Q: The target is a carboxypeptidase regulatory-like domain-containing protein from Leptolyngbyales.

Target sequence: MTTWINLKTARHQVAIAGMVADAETGAAIGGAEVHITHAPERFTRWLALNAMQHGEKWVTLRHRPDRTHTATQGHFSFLDLPDGDYSLTVSLPNSGTRYDRAIVQNITVSRDTEGTIRHHIVEIALPTTALKGQISTGDEPIAMAKIQVEGSPTLAFSDRAGQYLLTQLEVWQPPLDSPRPIVTVSAVGYQTVATGVQLSQGQVQTLDFNLKRN

Starting binder sequence: SKMPAEEFKELVKRVKRGEATEEETDLVYRVGYRLMVDLMNSDDSEISEDEKEILRDIYGDEIDSLN

Predicted structure:
Amino acid sequence: MTTWINLKTARHQVAIAGMVADAETGAAIGGAEVHITHAPERFTRWLALNAMQHGEKWVTLRHRPDRTHTATQGHFSFLDLPDGDYSLTVSLPNSGTRYDRAIVQNITVSRDTEGTIRHHIVEIALPTTALKGQISTGDEPIAMAKIQVEGSPTLAFSDRAGQYLLTQLEVWQPPLDSPRPIVTVSAVGYQTVATGVQLSQGQVQTLDFNLKRN
Amino acid sequence: SKMPAEEFKELVKRVKRGEATEEETDLVYRVGYRLMVDLMNSDDSEISEDEKEILRDIYGDEIDSLN
Repeated sequence: MTTWINLKTARHQVAIAGMVADAETGAAIGGAEVHITHAPERFTRWLALNAMQHGEKWVTLRHRPDRTHTATQGHFSFLDLPDGDYSLTVSLPNSGTRYDRAIVQNITVSRDTEGTIRHHIVEIALPTTALKGQISTGDEPIAMAKIQVEGSPTLAFSDRAGQYLLTQLEVWQPPLDSPRPIVTVSAVGYQTVATGVQLSQGQVQTLDFNLKRN
Repeated sequence: SKMPAEEFKELVKRVKRGEATEEETDLVYRVGYRLMVDLMNSDDSEISEDEKEILRDIYGDEIDSLN
């Protein structure tokens, strides 16, 4: 008896879909790696068998069923996963310490009696290293104050309520005898303030400034 | 499009020997993944013996332990 093998990829069904964005700004993050880090045991065992077949090339294999990358607008998907529970780990390659990773757990993939996958849509916020706070003189907010960290190409300006958000900072790793990163706040008509700051990867530190008039 | 199982098995053998084109290699692994997902989500009786043999040819005899 002759068995026929269908050479067309079966109808692809989304099993997990979502978007990755900066946790503070909501800006979409393209090129983030989304990796299945927990899966049903049979899938994990199959990944191990598949890895053995590819040898050393497995680590750099572009198209793996357990790994994908976000598109320019932050979207990703995994297709045709077996039923069961999944966890995702998201990171941005080559971001240094500007971002930490995010982990999403308890994503269930299941099929109905027709074989249609009930997929999840997940929203993933990637933690960024950031400063935020209030710039004021006494009780009065200062708009358009400039905030920057020495050595960083990014800067921020306070809004009409005196609030600022400075994201995508690197955690400074000092050389021997090095100073801490210096944040500088300046505004027209006010004395400039400079102070040392300690930053932690993927953490938002709140730091308020009170400026004195010239 | 379809292919007799015996013809597909010969294609798998060529891929494993490094004698297949890149397109043929991609086809084998795409079909292999589909069959594997079907195996994981289906009762064993829904996967033909030819399909199980193809999976063994692609991934090795250890595939039987996933059932």

A: Every structure and outcome here is a computed prediction, with no experimental confirmation.

Q: In the first trial, what do M to A at position 36, S to G at 42 and E to S at 46 do to binding?

A: They strengthen predicted binding, making this design the current lead. In the binder's second helix, A36 still touches target W46, while loop positions 42 and 46 have no lasting contact before or after. Binder Y33 gains a hydrogen bond to the backbone of target L79, and binder I63 meets target L49. The smaller alanine may let its neighbours settle closer, though this trial cannot separate the three swaps.

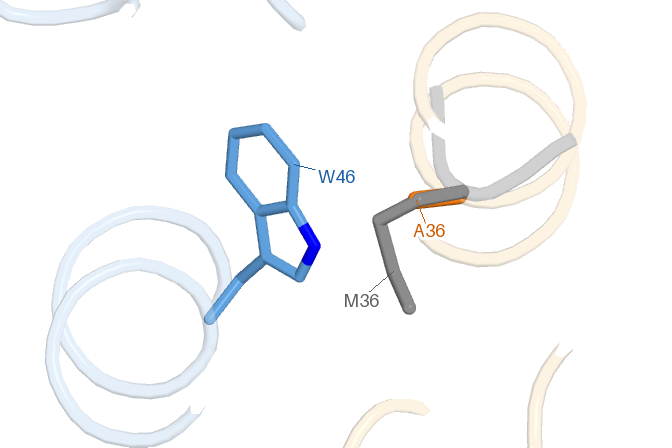
M to A at position 36 beside target W46, with the old side chain gray, the new one orange and the target blue. In every panel, a dashed line is a polar contact in that particular model; the text goes by what most predictions agree on, which may be fewer bonds.

Q: Would M to I at position 3 hurt the binder's grip?

A: No, it is predicted to improve it, and the swap joins the current lead. Either residue in this binder strand forms a backbone hydrogen bond with target I5 and rests against target L7. Neighbouring binder K2 now reaches target I5 and N6, suggesting a subtle adjustment of the strand.

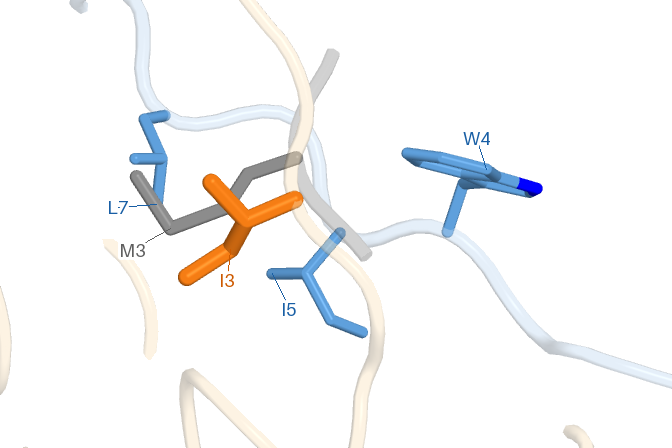
M to I at position 3, with target W4, I5 and L7.

Q: Do Y to L at position 33, M to S at 40 and L to I at 66 give the target a stronger partner?

A: No, a far weaker one in the prediction, so the current lead stays. Binder Y33, M40 and L66 all lay against target W46, with M40 also covering target R42, F43 and P82. The variant cannot be placed reliably, so its contacts are unknown. Stripping cover from this largely hydrophobic patch is a plausible cause, but no single swap can be blamed.

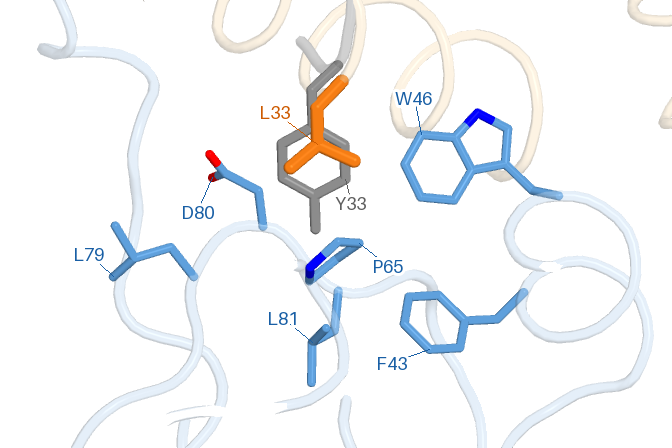
Y to L at position 33, with target F43, W46, P65 and L79 through L81.

Q: Should the combination of E to Q at position 22, M to D at 40 and I to E at 58 be avoided?

A: Yes, predicted binding drops sharply. Binder E22 had no regular partner and I58 only grazed target Q53, whereas M40 sat among target R42, F43, W46 and P82. No dependable bound arrangement emerges for the variant. Burying a charged aspartate beside aromatic rings could be costly, although the other swaps may contribute.

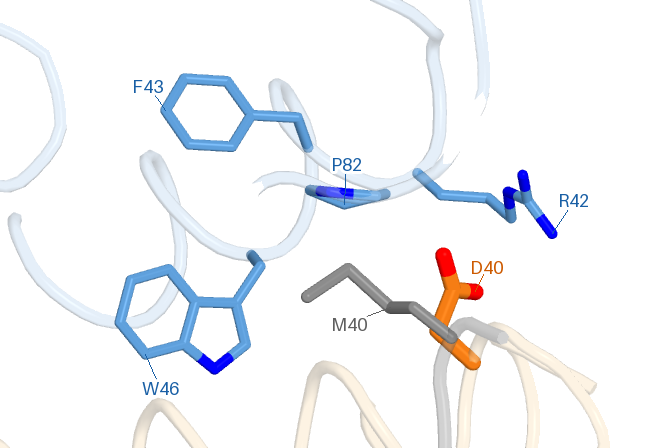
M to D at position 40, with target R42, F43, W46 and P82.

Q: Does I to R at position 54 improve affinity?

A: No, predicted affinity drops. This position in the binder's third helix touches target I5 with either side chain, but binder I63 loses target L49. A long, charged arginine is probably a poorer match than isoleucine for the nonpolar target I5.

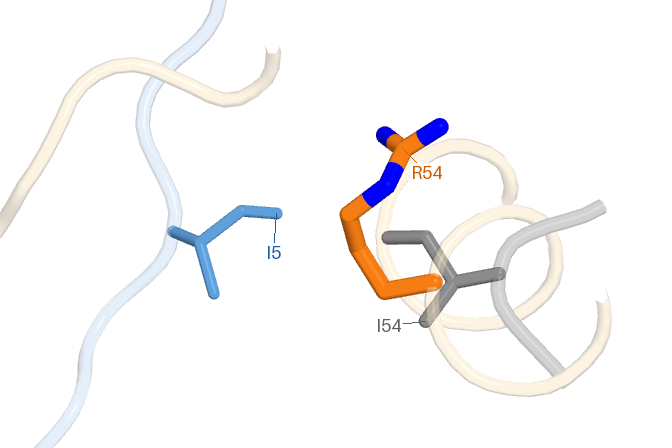
I to R at position 54, beside target I5.

Q: Does D to P at position 38 compromise recognition of the target?

A: No, predicted recognition improves greatly, and the swap is carried into the current lead. Neither residue, in the binder's second helix, keeps in contact with the target. Binder R34 gains target T9, while binder A36 eases away from target W46 and binder M40 loses its backbone hydrogen bond to target R42. Proline removes a charge and constrains the backbone, so it may reshape the helix, but the contacts do not explain so large a gain.

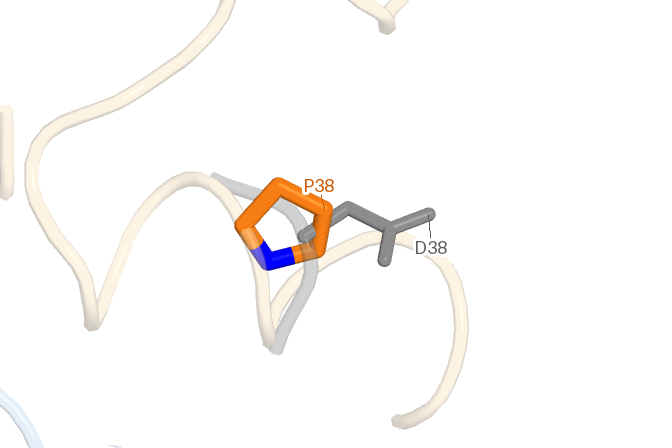
D to P at position 38, with no target residue near enough to draw.

Q: What does Y to L at position 33 do on its own?

A: It weakens predicted binding. From the binder's second helix, tyrosine lay against target W46, P65 and D80 and hydrogen-bonded to the D80 backbone. Leucine keeps W46 and D80 but loses P65 and that bond, and hydrogen bonds from binder Y59 and S65 also disappear. The site appears to suit a ring with both reach and a polar tip.

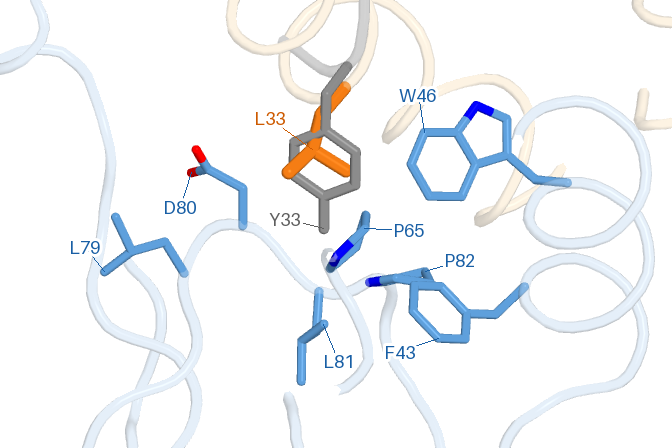
Y to L at position 33, among target residues including W46, P65 and D80.

Q: Would R to L at position 34 loosen the binder's hold?

A: No, binding is expected to hold steady, and the current lead keeps arginine. That second-helix residue touched target N6 and T9 and hydrogen-bonded to the N6 backbone. Leucine instead meets target T9, H12 and D80, while binder Y33 moves its hydrogen bonding from the backbone of target D80 to those of L79 and L81. Gains and losses seem to cancel.

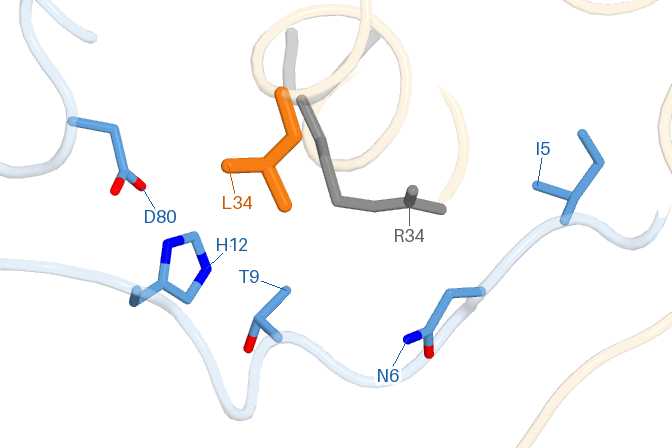
R to L at position 34, with target I5, N6, T9, H12 and D80.

Q: Does I to K at position 54 make a stronger partner than the current lead?

A: No, it is predicted to make a far weaker one. Lysine still reaches target I5, but binder F8 loses target L7, and binder D50 loses its hydrogen bond and contact with target T3. As with arginine, a positive charge here seems to unsettle a spot suited to a hydrophobic side chain.

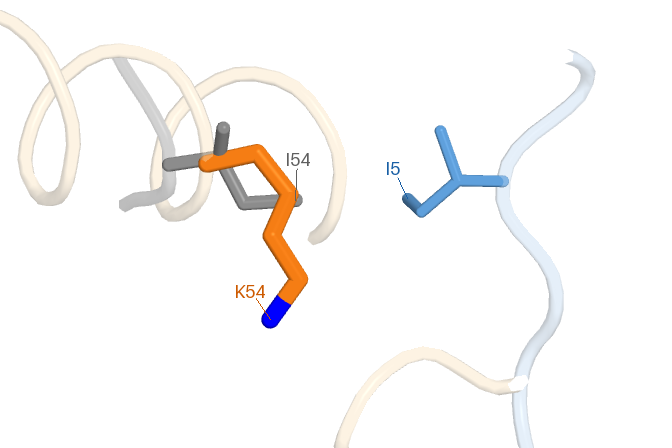
I to K at position 54, beside target I5.

Q: Should E to M at position 51 be avoided?

A: Not necessarily; it is neutral in the prediction and is not carried forward. Glutamate in the binder's third helix only brushed target I5, whereas methionine settles against target T3 and I5. Binder R34 gains a hydrogen bond to the backbone of target K8 but loses T9, and binder Y33 loses target P65, which may offset the added contact.

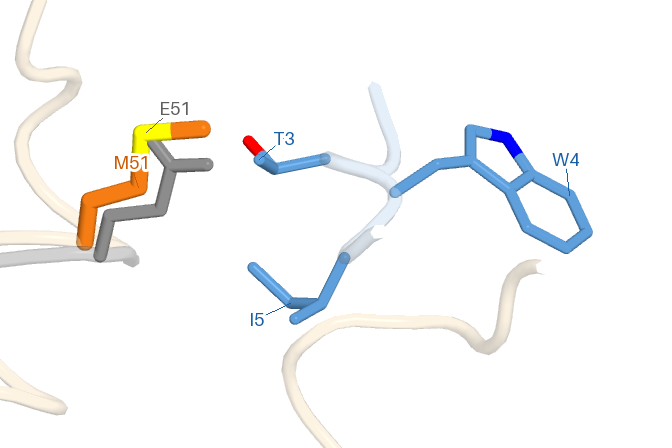
E to M at position 51, with target T3, W4 and I5.

Q: Does S to D at position 45 raise affinity?

A: No, computed affinity is steady, so serine stays. Neither residue in this binder loop engages the target consistently, which probably makes the extra charge easy to accommodate. Binder R34 loses target T9 without evident cost.

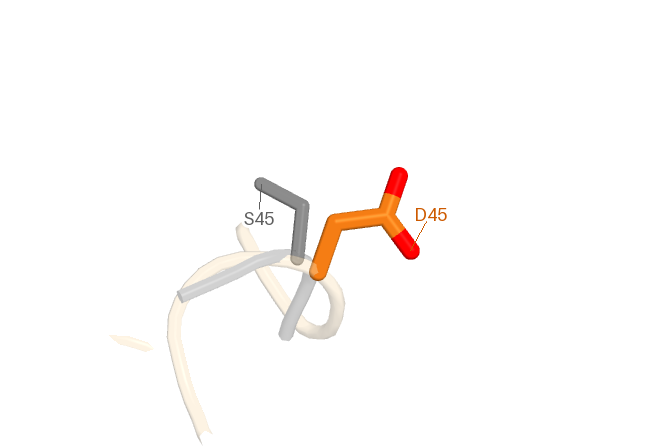
S to D at position 45, with no target residue close enough to show.

Q: Does F to W at position 8 compromise recognition?

A: Yes, modelled recognition suffers. Both rings reach from the binder's first helix to target I5 and L7. With tryptophan, binder K2 loses target I5 and N6, and target Q53 trades its hydrogen bond with binder K16 for bonds with binder Y29 and the I58 backbone. The larger ring may nudge the binder out of its closer fit.

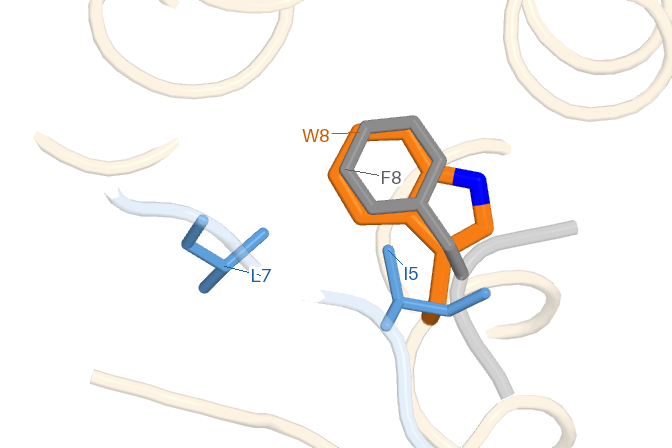
F to W at position 8, with target I5 and L7.

Q: What does going back from I to M at position 3 do to binding?

A: Nothing notable; predicted binding holds steady, and isoleucine stays. The backbone bond to target I5 and the contact with target L7 survive, though binder K2 lets go of target I5 and N6. Isoleucine's earlier advantage may therefore depend on the rest of the design, which now includes P38.

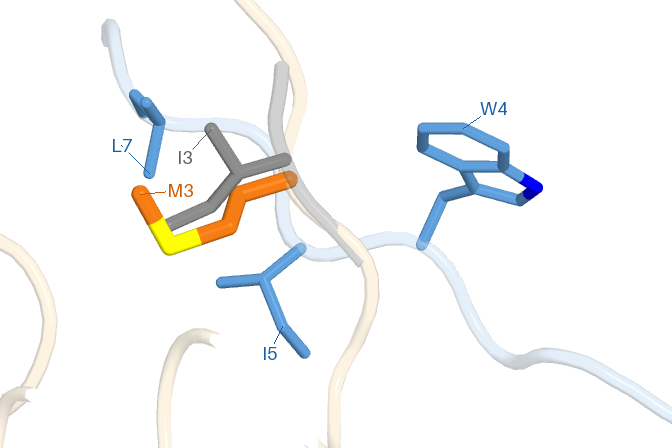
I to M at position 3, with target W4, I5 and L7.

Q: Would going back from A to M at position 36 hurt the binder's grip?

A: Yes, it is predicted to weaken binding. Methionine presses against target W46, which alanine now only skims. However, binder Y29 loses target Q53, binder I63 loses target L49, and binder Y59 loses its hydrogen bond to target W46. This isolates one swap from the first trial and supports the idea that a small residue here lets others approach.

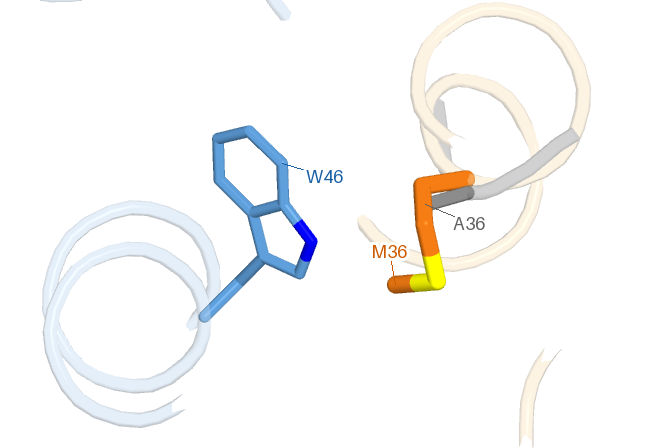
A to M at position 36, beside target W46.

Q: Do I to T at position 3, V to E at 31 and R to Y at 34 give the target a stronger partner?

A: No, a much weaker one by prediction, and the binder shifts position. Its residue 3 loses target I5 and L7, and its S1 loses a backbone bond to target L7. In the second helix, E31 meets target I5, which valine only grazed, while Y34 lies against target H12 and D80 instead of N6 and T9. The strand pairing seems to come apart, though which swap causes that is unresolved.

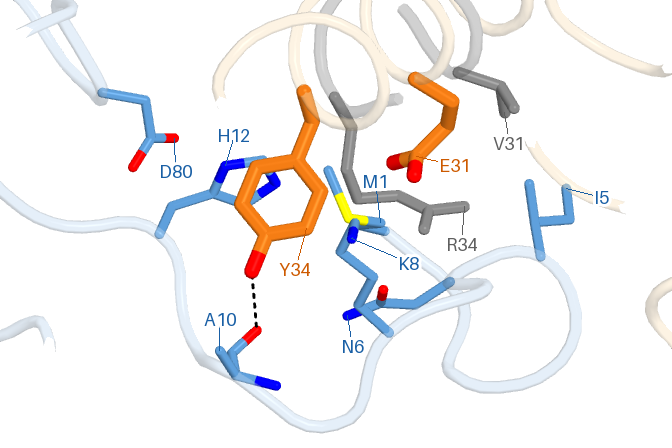
R to Y at position 34 and V to E at 31, with target residues including I5, N6, H12 and D80.

Q: Should L to I at position 66, by itself, be avoided?

A: Not necessarily; its predicted effect is neutral, and leucine stays. In the binder's fourth helix, isoleucine keeps target R45 but gives up W46 and a backbone hydrogen bond to R42. Binder N67 bonds to target R42 instead, perhaps compensating.

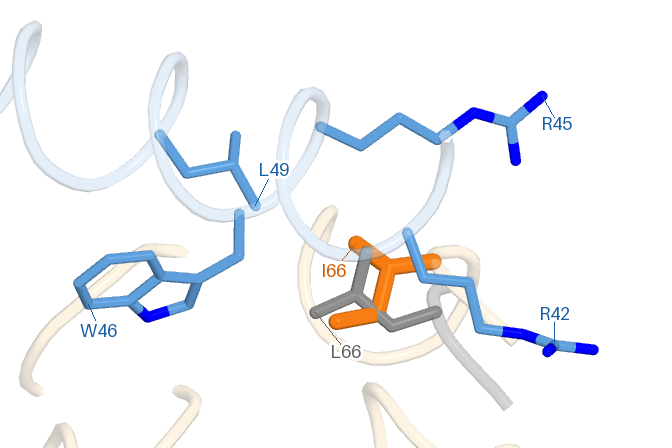
L to I at position 66, with target R42, R45, W46 and L49.

Q: Do I to M at position 3, M to S at 40 and N to S at 41 improve affinity?

A: No, predicted affinity falls steeply. Binder position 3 keeps its strand contacts, and position 41 still hydrogen-bonds to target D83. Binder S40, however, abandons target R42, F43, W46 and P82 and scarcely reaches D83 and R111. Since the position 3 swap was neutral alone, losing the hydrophobic bulk of M40 is the likeliest cause, though position 41 may share the blame.

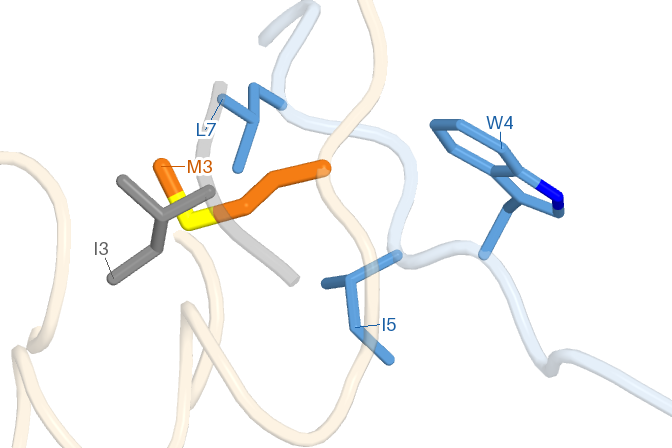
I to M at position 3, shown with target W4, I5 and L7.

Q: Does I to V at position 63 compromise recognition?

A: No, recognition is predicted to be unaffected, and the current lead stands. Both side chains touch target L49 from the binder's fourth helix, although binder E62 loses that contact. The shorter hydrophobic residue appears sufficient.

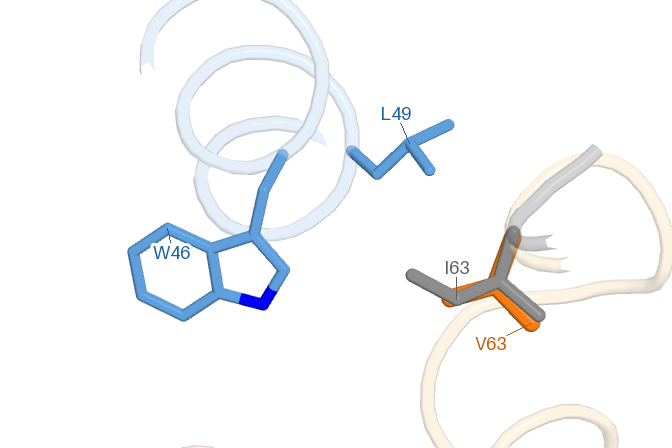
I to V at position 63, with target W46 and L49.

Q: Which design is best overall?

A: The current lead, whose predicted binding is far better than the start's and whose interface is modelled with confidence. It carries M to I at position 3, M to A at 36, D to P at 38, S to G at 42 and E to S at 46.

Final binder sequence: SKIPAEEFKELVKRVKRGEATEEETDLVYRVGYRLAVPLMNGDDSSISEDEKEILRDIYGDEIDSLN

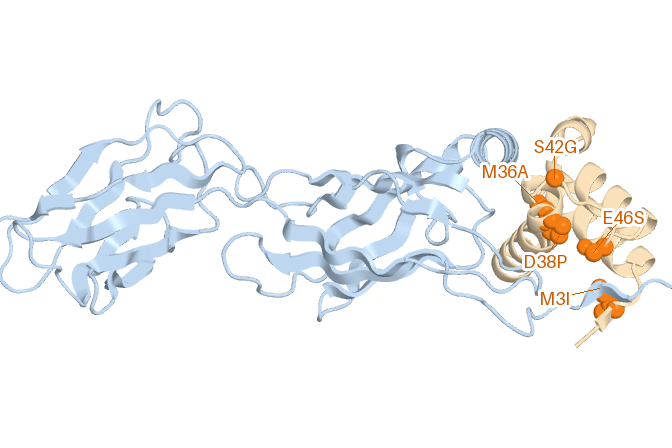
The whole final complex, with the target pale blue, the binder pale orange and side chains that differ from the start as orange spheres.

Q: What does this target want from a binder?

A: The predictions favor holding two surfaces. Along target T3 to L7, they favor backbone pairing with the binder's opening residues, supported by isoleucine or methionine at binder position 3, phenylalanine rather than tryptophan at 8, and hydrophobic isoleucine at 54.

Around target F43, W46 and P82, they favor tyrosine at binder position 33, apparently for its ring and hydroxyl, and small alanine at 36. A long hydrophobic methionine at 40 also looks important, although it was only changed alongside other residues. Proline at 38 brings a large predicted gain without steady contact of its own.

Binder positions 34, 45, 51, 63 and 66 tolerate the single swaps tried. The predictions argue against positive charge at 54, extra bulk at 8 or 36, leucine at 33, and combinations that put a short polar residue at 40 or disturb the strand pairing.